Researcher: The target is a Streptomyces protein of peptidase inhibitor family I36, possibly a single domain. The site is mostly strands, mixing hydrophobic residues with serines and threonines.

Target: MTLAMAGGVSVAAQATAVASSGSATVRAAADTCAYPYVCFFKNGVKIGQFKDVTSTWQNLPSKPSGPGLVVQNTRNDDVAYIRWSGGATTCIPPKSSFTVSSGTLTGVRISSAATC

Starting nanobody: EVQLVESGGGLVQAGGSLRLFCAASGFTFSDYAFAWLRQAPGKRREWVAYINTAGDTMYADSVRDRFTISRDNAKNTVSLQMNSLKPEDTAIYFCAARLPTPSGTVDFNSPGVHWGQGTQVTVSS

Predicted structure:
Amino acid sequence: MTLAMAGGVSVAAQATAVASSGSATVRAAADTCAYPYVCFFKNGVKIGQFKDVTSTWQNLPSKPSGPGLVVQNTRNDDVAYIRWSGGATTCIPPKSSFTVSSGTLTGVRISSAATC
Amino acid sequence: EVQLVESGGGLVQAGGSLRLFCAASGFTFSDYAFAWLRQAPGKRREWVAYINTAGDTMYADSVRDRFTISRDNAKNTVSLQMNSLKPEDTAIYFCAARLPTPSGTVDFNSPGVHWGQGTQVTVSS
């Protein structure tokens, strides 16, 4: 299991972790995408992040979908490939952020390739 | 022969709208995924919008909620509706097409990608 914090239910849709001092510290870190991560946000809430360059797919077990799904690649010289539920793949360039408006993602793979 | 021909570019004032079209011929249109990319003077070509055969769509954050990609399999066209245009949207816009690949590495620089010659969009302030 990758990135599910407590339960998938409380992550993106509910914003239930509102405004405690300890929660604020955790939320601040969880709400940003720090180098060298590739991060996934649903409606502004981070639902996963990945940093390893791999030759195989890393699964997104929550299978997030648009609308409101953002993929942010903070890496300087590495692309991130995302895999759609239908099997197609798309390349996310370094230093970029994209919003999925329709469709479901099932995987990510960070590559040492510098450009898409 | 495979061809992609972009049209609809032009000069528009900031806040205005344009609709770009990409007419495709020489291949089975419904089998291909499409993207719009753009290149501003002195900058690298960048992704703008993506649509595949399943109707999955994705947009660069810089154009989110302002641009809409769509495809019309009956007319063999892909379009990009561009609203709320800004001077920073000024660029040559390219249509690109490729067959979707199975699981694995895919980019638009691979040999299977077809490109149009581009259409200029200029947004004046």
């Amino acid at each position: 299991m990758t990135l599910a914090m407590a339960g998938g239910v409380s992550v993106a849709a509910q914003a239930t972790a509102v405004a405690s001092s300890g929660s604020a510290t955790v939320r601040a870190a969880a709400d940003t995408c720090a180098y060298p991560y590739v991060c996934f946000f649903k409606n502004g809430v981070k639902i996963g992040q990945f940093k390893d360059v791999t030759s195989t797919w890393q699964n997104l077990p929550s299978k997030p979908s648009g609308p409101g799904l953002v993929v942010q690649n903070t890496r300087n010289d590495d692309v991130a490939y995302i895999r759609w539920s239908g099997g197609a793949t798309t390349c996310i360039p370094p230093k970029s952020s994209f919003t999925v408006s329709s469709g479901t993602l099932t995987g990510v793979r960070i590559s040492s390739a510098a450009t898409c | 022969e495979v061809q992609l021909v972009e049209s609809g570019g032009g000069l528009v004032q900031a806040g205005g709208s344009l609709r770009l079209f990409c007419a495709a011929s020489g291949f089975t249109f419904s089998d291909y995924a499409f993207a719009w990319l753009r290149q501003a003077p002195g900058k690298r070509r960048e992704w703008v919008a993506y649509i595949n055969t399943a109707g999955d769509t994705m947009y660069a954050d810089s154009v989110r909620d302002r641009f809409t990609i769509s495809r019309d399999n009956a007319k063999n066209t892909v379009s990009l509706q561009m609203n709320s245009l800004k001077p920073e949207d000024t660029a040559i816009y390219f249509c690109a097409a490729r067959l979707p690949t199975p699981s694995g590495t895919v980019d638009f620089n691979s040999p299977g990608v077809h490109w149009g010659q581009g259409t200029q969009v200029t947004v004046s302030s």

Modeller: Structures and outcomes alike are computed, not measured, so real binding may differ. Numbering is sequential along each chain, not an antibody scheme.

Researcher: The binder's Asp56, in CDR2, rests against the target's Trp84 and Gly103. With glutamine in place of Asp56, do we lose affinity?

Modeller: Yes, predicted affinity falls sharply, and no reliable pose emerges. The extra length or lost charge may be responsible.

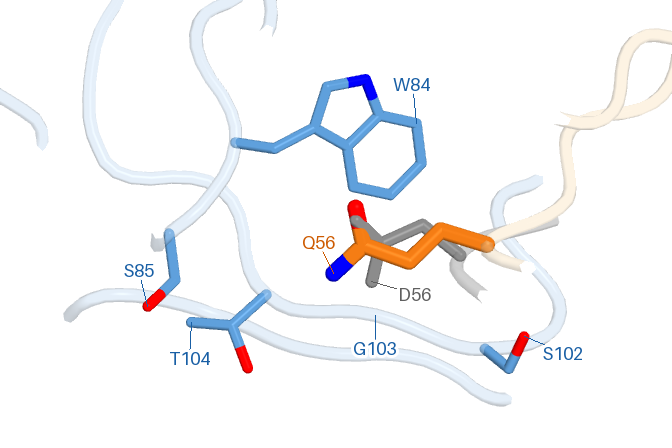
Glutamine (orange) in place of Asp56 (gray), with target Trp84, Ser102 and Gly103 in blue. Each close-up shows one of several predicted models, with close polar atoms joined by dashes; the text counts only contacts that most of the models share.

Researcher: Does serine in place of Asp56 improve complementarity with that same pair?

Modeller: No, modelled binding is far worse, with no dependable pose. Being small and polar is apparently not enough.

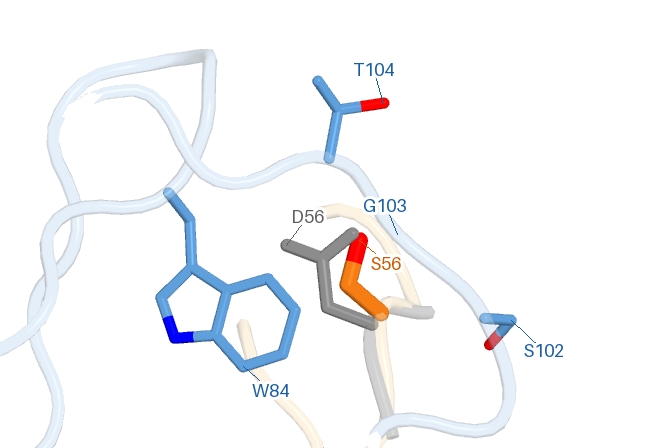
Serine in place of Asp56, with target Trp84 and Gly103.

Researcher: Met58 in CDR2 contacts the target's Ile82, Trp84, Thr90, Ile92, Phe98 and Val100. With leucine in place of Met58, is binding tightened or loosened?

Modeller: Loosened, by the prediction. The binder sits differently, with leucine against the target's Pro93 and Phe98. Both side chains are hydrophobic, so shape probably matters.

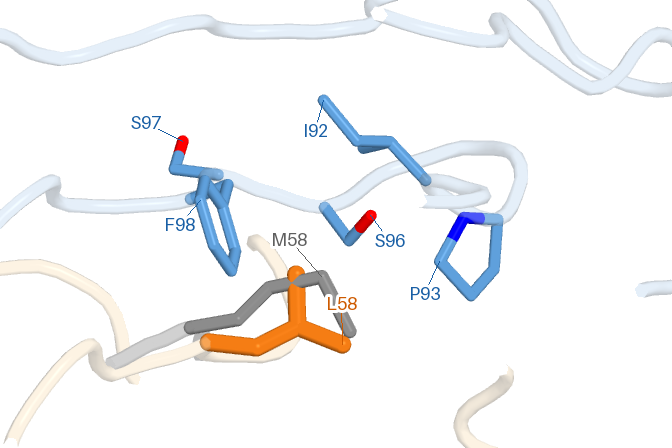
Leucine in place of Met58, with target Pro93 and Phe98, overlaid in the new pose.

Researcher: Thr101 in CDR3 has no consistent target contact. With tryptophan in place of Thr101, do we lose affinity?

Modeller: Yes, a large loss is predicted, and the pose becomes uncertain. No lost contact explains it.

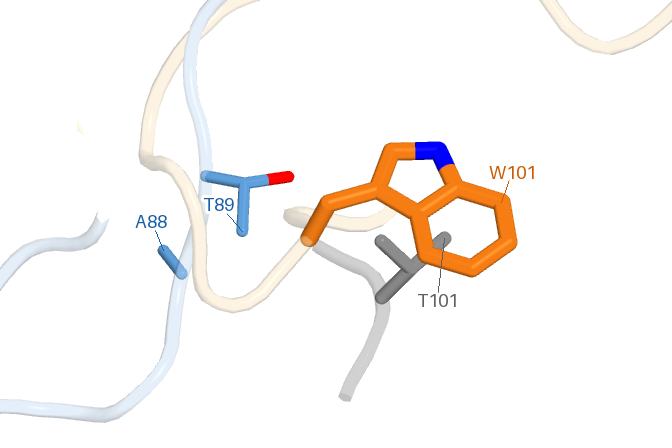
Tryptophan in place of Thr101, with target Ala88 and Thr89, overlaid in the earlier pose.

Researcher: Does tyrosine in place of the binder's Asp56 improve the fit against the target's Trp84 and Gly103?

Modeller: No, computed binding worsens greatly, without a trustworthy pose. A neutral ring seems a poor substitute for a short carboxylate.

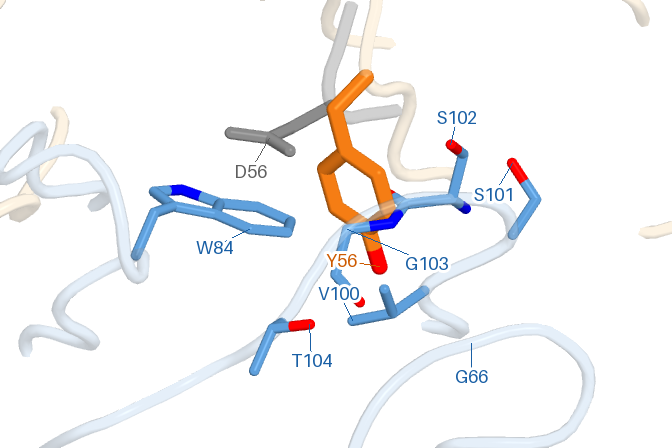
Tyrosine in place of Asp56, with target Trp84 and Gly103, overlaid in the earlier pose.

Researcher: Asn109 in CDR3 touches the target's Cys116 and hydrogen-bonds to its backbone. With tyrosine in place of Asn109, is binding tightened or loosened?

Modeller: Loosened, as modelled, with no settled pose. The ring may be awkward where the small amide fits.

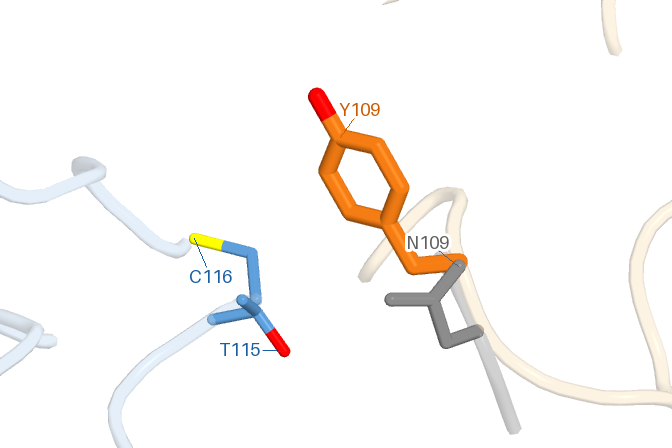
Tyrosine in place of Asn109, with target Thr115 and Cys116.

Researcher: With tryptophan in place of that same Asn109, do we lose affinity?

Modeller: Yes, predicted affinity falls. Tryptophan lies against the target's Pro93 and Cys116, and the binder's Thr105 and Val106 gain hydrogen bonds to target Thr89. The bond to Cys116 disappears, though, and accommodating the ring may cost more than these contacts return.

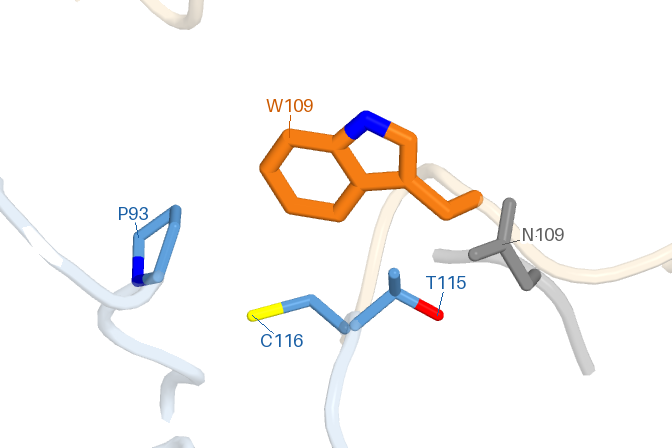
Tryptophan in place of Asn109, with target Pro93 and Cys116.

Researcher: Val106 in CDR3 only grazes the target's Tyr81, Thr89 and Cys91. Does tryptophan in place of Val106 improve complementarity?

Modeller: Yes, predicted binding improves, and this variant becomes the incumbent. Tryptophan merely brushes the target's Thr89 and Cys116, so contacts don't explain the gain.

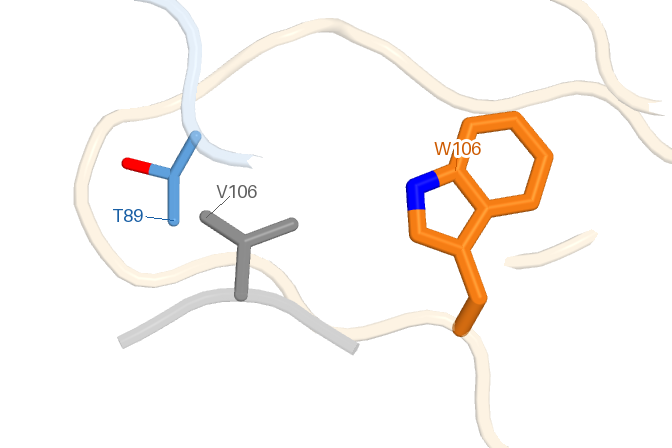
Tryptophan in place of Val106, with target Thr89, overlaid in the new pose.

Researcher: The incumbent's Asp107 lightly touches the target's Cys116. With tyrosine in place of Asp107, is binding tightened or loosened?

Modeller: Seemingly neither, in the prediction, so the incumbent stays. Tyrosine settles against the target's Thr115 and Cys116, but extra contact at the chain's end may be worth little.

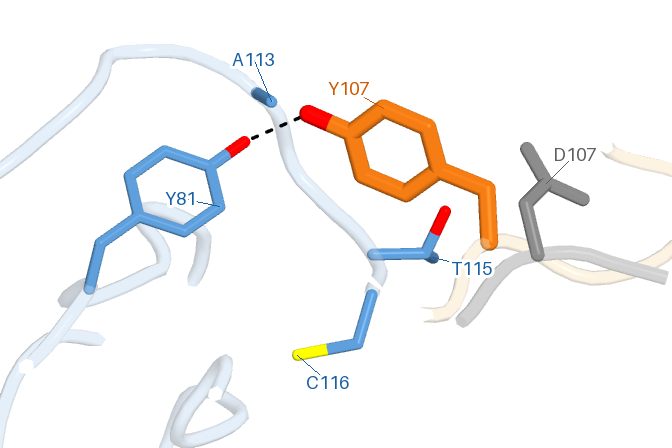
Tyrosine in place of Asp107, with target Thr115 and Cys116.

Researcher: The incumbent's Asn109 no longer has a consistent target contact. With arginine in place of Asn109, do we lose affinity?

Modeller: No, we gain predicted affinity, and the mutation is kept. Arginine finds no lasting target partner either. The binder's Thr57 gains a backbone hydrogen bond to target Ser101 and loses a bond to target Ser102's backbone, which leaves the gain unexplained.

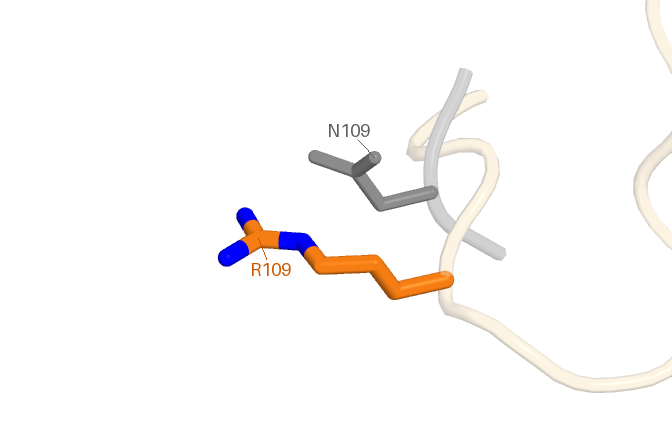
Arginine in place of Asn109, with no target residue near enough to draw.

Researcher: Asn52 in CDR2 skims the target's Trp84 and Ala88. Does tyrosine in place of Asn52 improve complementarity?

Modeller: No, modelled binding worsens. Tyrosine meets the target's Phe98 in a different pose, perhaps because the original arrangement lacks room for it.

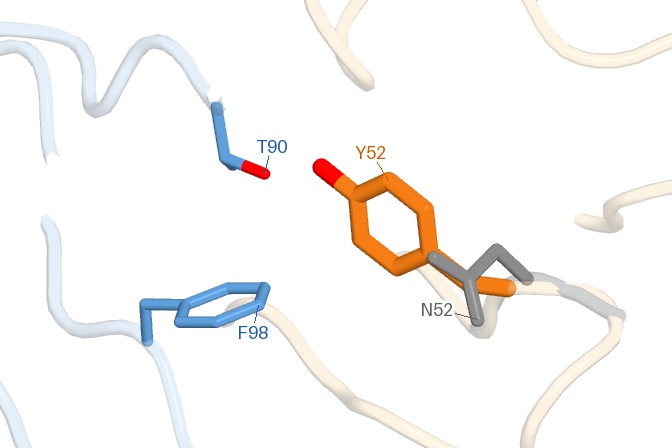
Tyrosine in place of Asn52, with target Thr90 and Phe98, overlaid in the new pose.

Researcher: With glycine in place of the binder's Asp56, which still contacts target Trp84 and Gly103, is binding tightened or loosened?

Modeller: Greatly loosened, by the prediction. Glycine only grazes those residues and target Ser102. The binder's Gly55 and Thr57 gain hydrogen bonds to Ser102, while Thr57 loses one to target Ser101. The new bonds apparently cannot replace aspartate's packing.

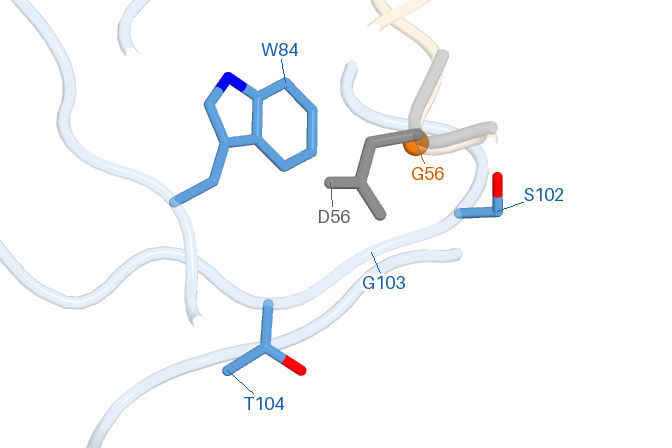
Glycine in place of Asp56, with target Trp84, Ser102 and Gly103.

Researcher: The incumbent's Met58 contacts the target's Trp84, Thr90, Ile92, Phe98 and Val100. With isoleucine in place of Met58, do we lose affinity?

Modeller: No, computed affinity rises, giving a new incumbent. Isoleucine nestles against the target's Trp84, Phe98, Thr99 and Val100, and the binder's Thr57 reverses the hydrogen-bond swap seen with arginine. Unlike leucine, isoleucine branches next to the backbone, which favors an extended conformation and may suit pairing with the target's strand.

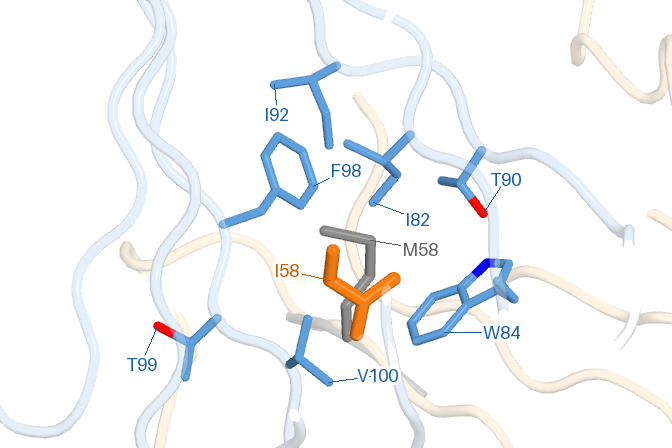
Isoleucine in place of Met58, with target Trp84, Phe98, Thr99 and Val100.

Researcher: Does valine in place of the binder's Asp56 improve complementarity with the target's Trp84 and Gly103?

Modeller: No, predicted binding is much worse, with no credible pose. Given the other replacements, this position probably needs both aspartate's shape and its charge.

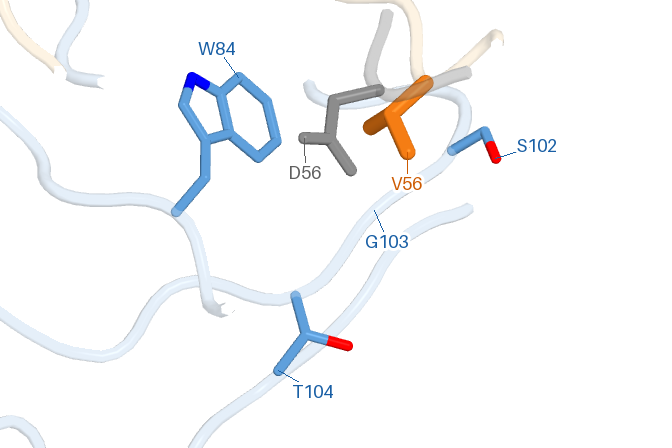
Valine in place of Asp56, with target Trp84 and Gly103, overlaid in the earlier pose.

Researcher: Thr57 in CDR2 hydrogen-bonds to the target's Ser101 and Ser102 through both backbone and side chain. With tryptophan in place of Thr57, is binding tightened or loosened?

Modeller: Much loosened, as modelled, and the binder cannot be placed reliably. Exchanging the hydroxyl for a large ring probably disrupts that network.

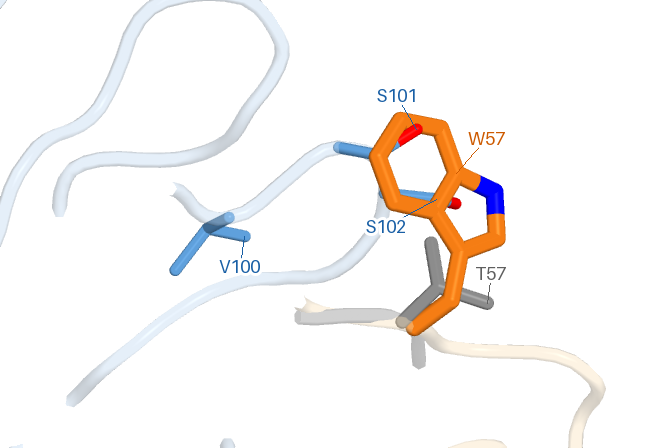
Tryptophan in place of Thr57, with target Ser101 and Ser102, overlaid in the earlier pose.

Researcher: The backbone of Gly104 in CDR3 hydrogen-bonds to the target's Thr89. With histidine in place of Gly104, do we lose affinity?

Modeller: Yes, predicted affinity drops steeply. Histidine just brushes target Thr89 and Cys91, and the pose shifts. The binder's Asp56 leaves target Gly103 for Phe98 and Ser101, its Trp47 loses target Phe98, and its Thr57 loses backbone pairing with Ser101. The loop may need glycine's smallness or flexibility.

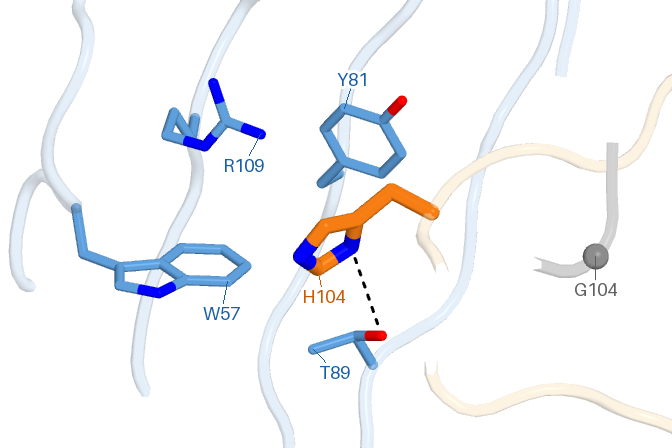
Histidine in place of Gly104, with target Tyr81 and Thr89, overlaid in the new pose.

Researcher: Tyr59 in CDR2 pairs its backbone with the target's Thr99 and leans on target Ser101. Does phenylalanine in place of Tyr59 improve complementarity?

Modeller: No, expected binding is about the same, so tyrosine stays. Both contacts persist, suggesting the hydroxyl contributes little.

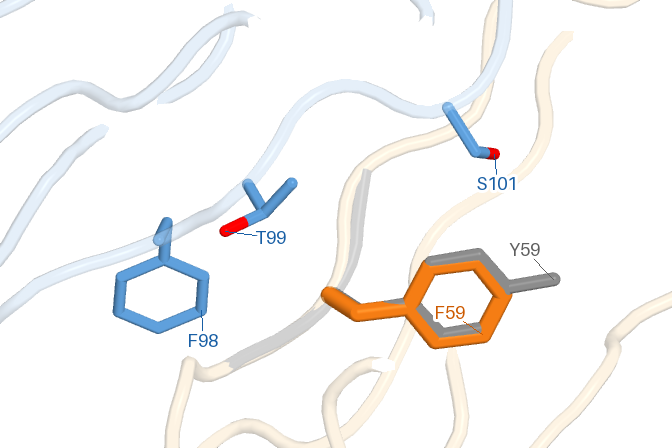
Phenylalanine in place of Tyr59, with target Thr99 and Ser101.

Researcher: The incumbent's Trp106 makes only glancing contact with the target's Cys116. With glycine in place of Trp106, is binding tightened or loosened?

Modeller: Greatly loosened, by the prediction. Glycine scarcely reaches the target's Cys91. Such faint contacts cannot explain the loss, though tryptophan's bulk may support CDR3's shape.

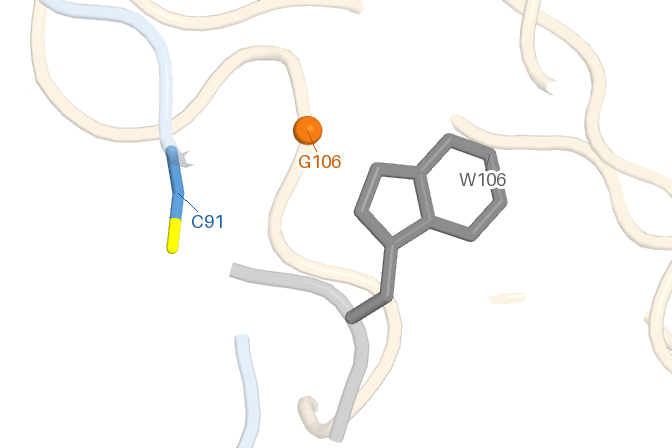
Glycine in place of Trp106, with target Cys91, overlaid in the new pose.

Researcher: Which design is best overall?

Modeller: The one with isoleucine in place of Met58, tryptophan in place of Val106 and arginine in place of Asn109. It is predicted to bind far better than the start, with a confidently modelled interface.

Final sequence: EVQLVESGGGLVQAGGSLRLFCAASGFTFSDYAFAWLRQAPGKRREWVAYINTAGDTIYADSVRDRFTISRDNAKNTVSLQMNSLKPEDTAIYFCAARLPTPSGTWDFRSPGVHWGQGTQVTVSS

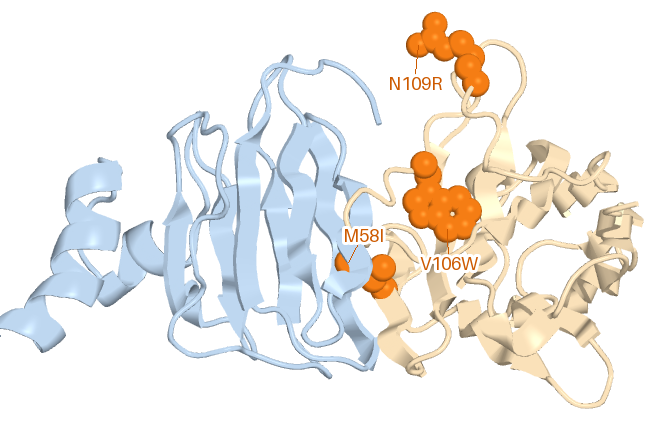
The final complex, with the target pale blue, the binder pale orange and mutated side chains as orange spheres.

Researcher: What does this target want from a binder?

Modeller: The predictions favor backbone pairing along the target's Ser97 to Ser102 strand, through the binder's Thr57, Tyr59 and Asp61. The binder's Trp47 and Ala60 cover target Phe98, and its Arg64 meets target Thr99. In CDR2, they favor aspartate at 56, threonine's small hydroxyl-bearing side chain at 57, isoleucine at 58 against the hydrophobic patch, and either tyrosine or phenylalanine at 59.

In CDR3, they favor glycine at 104 beside target Thr89, plus tryptophan at 106 and arginine at 109, both perhaps acting indirectly. They disfavor replacing the binder's Asp56, leucine at 58, and bulky rings at 52, 57, 101, 104 or 109.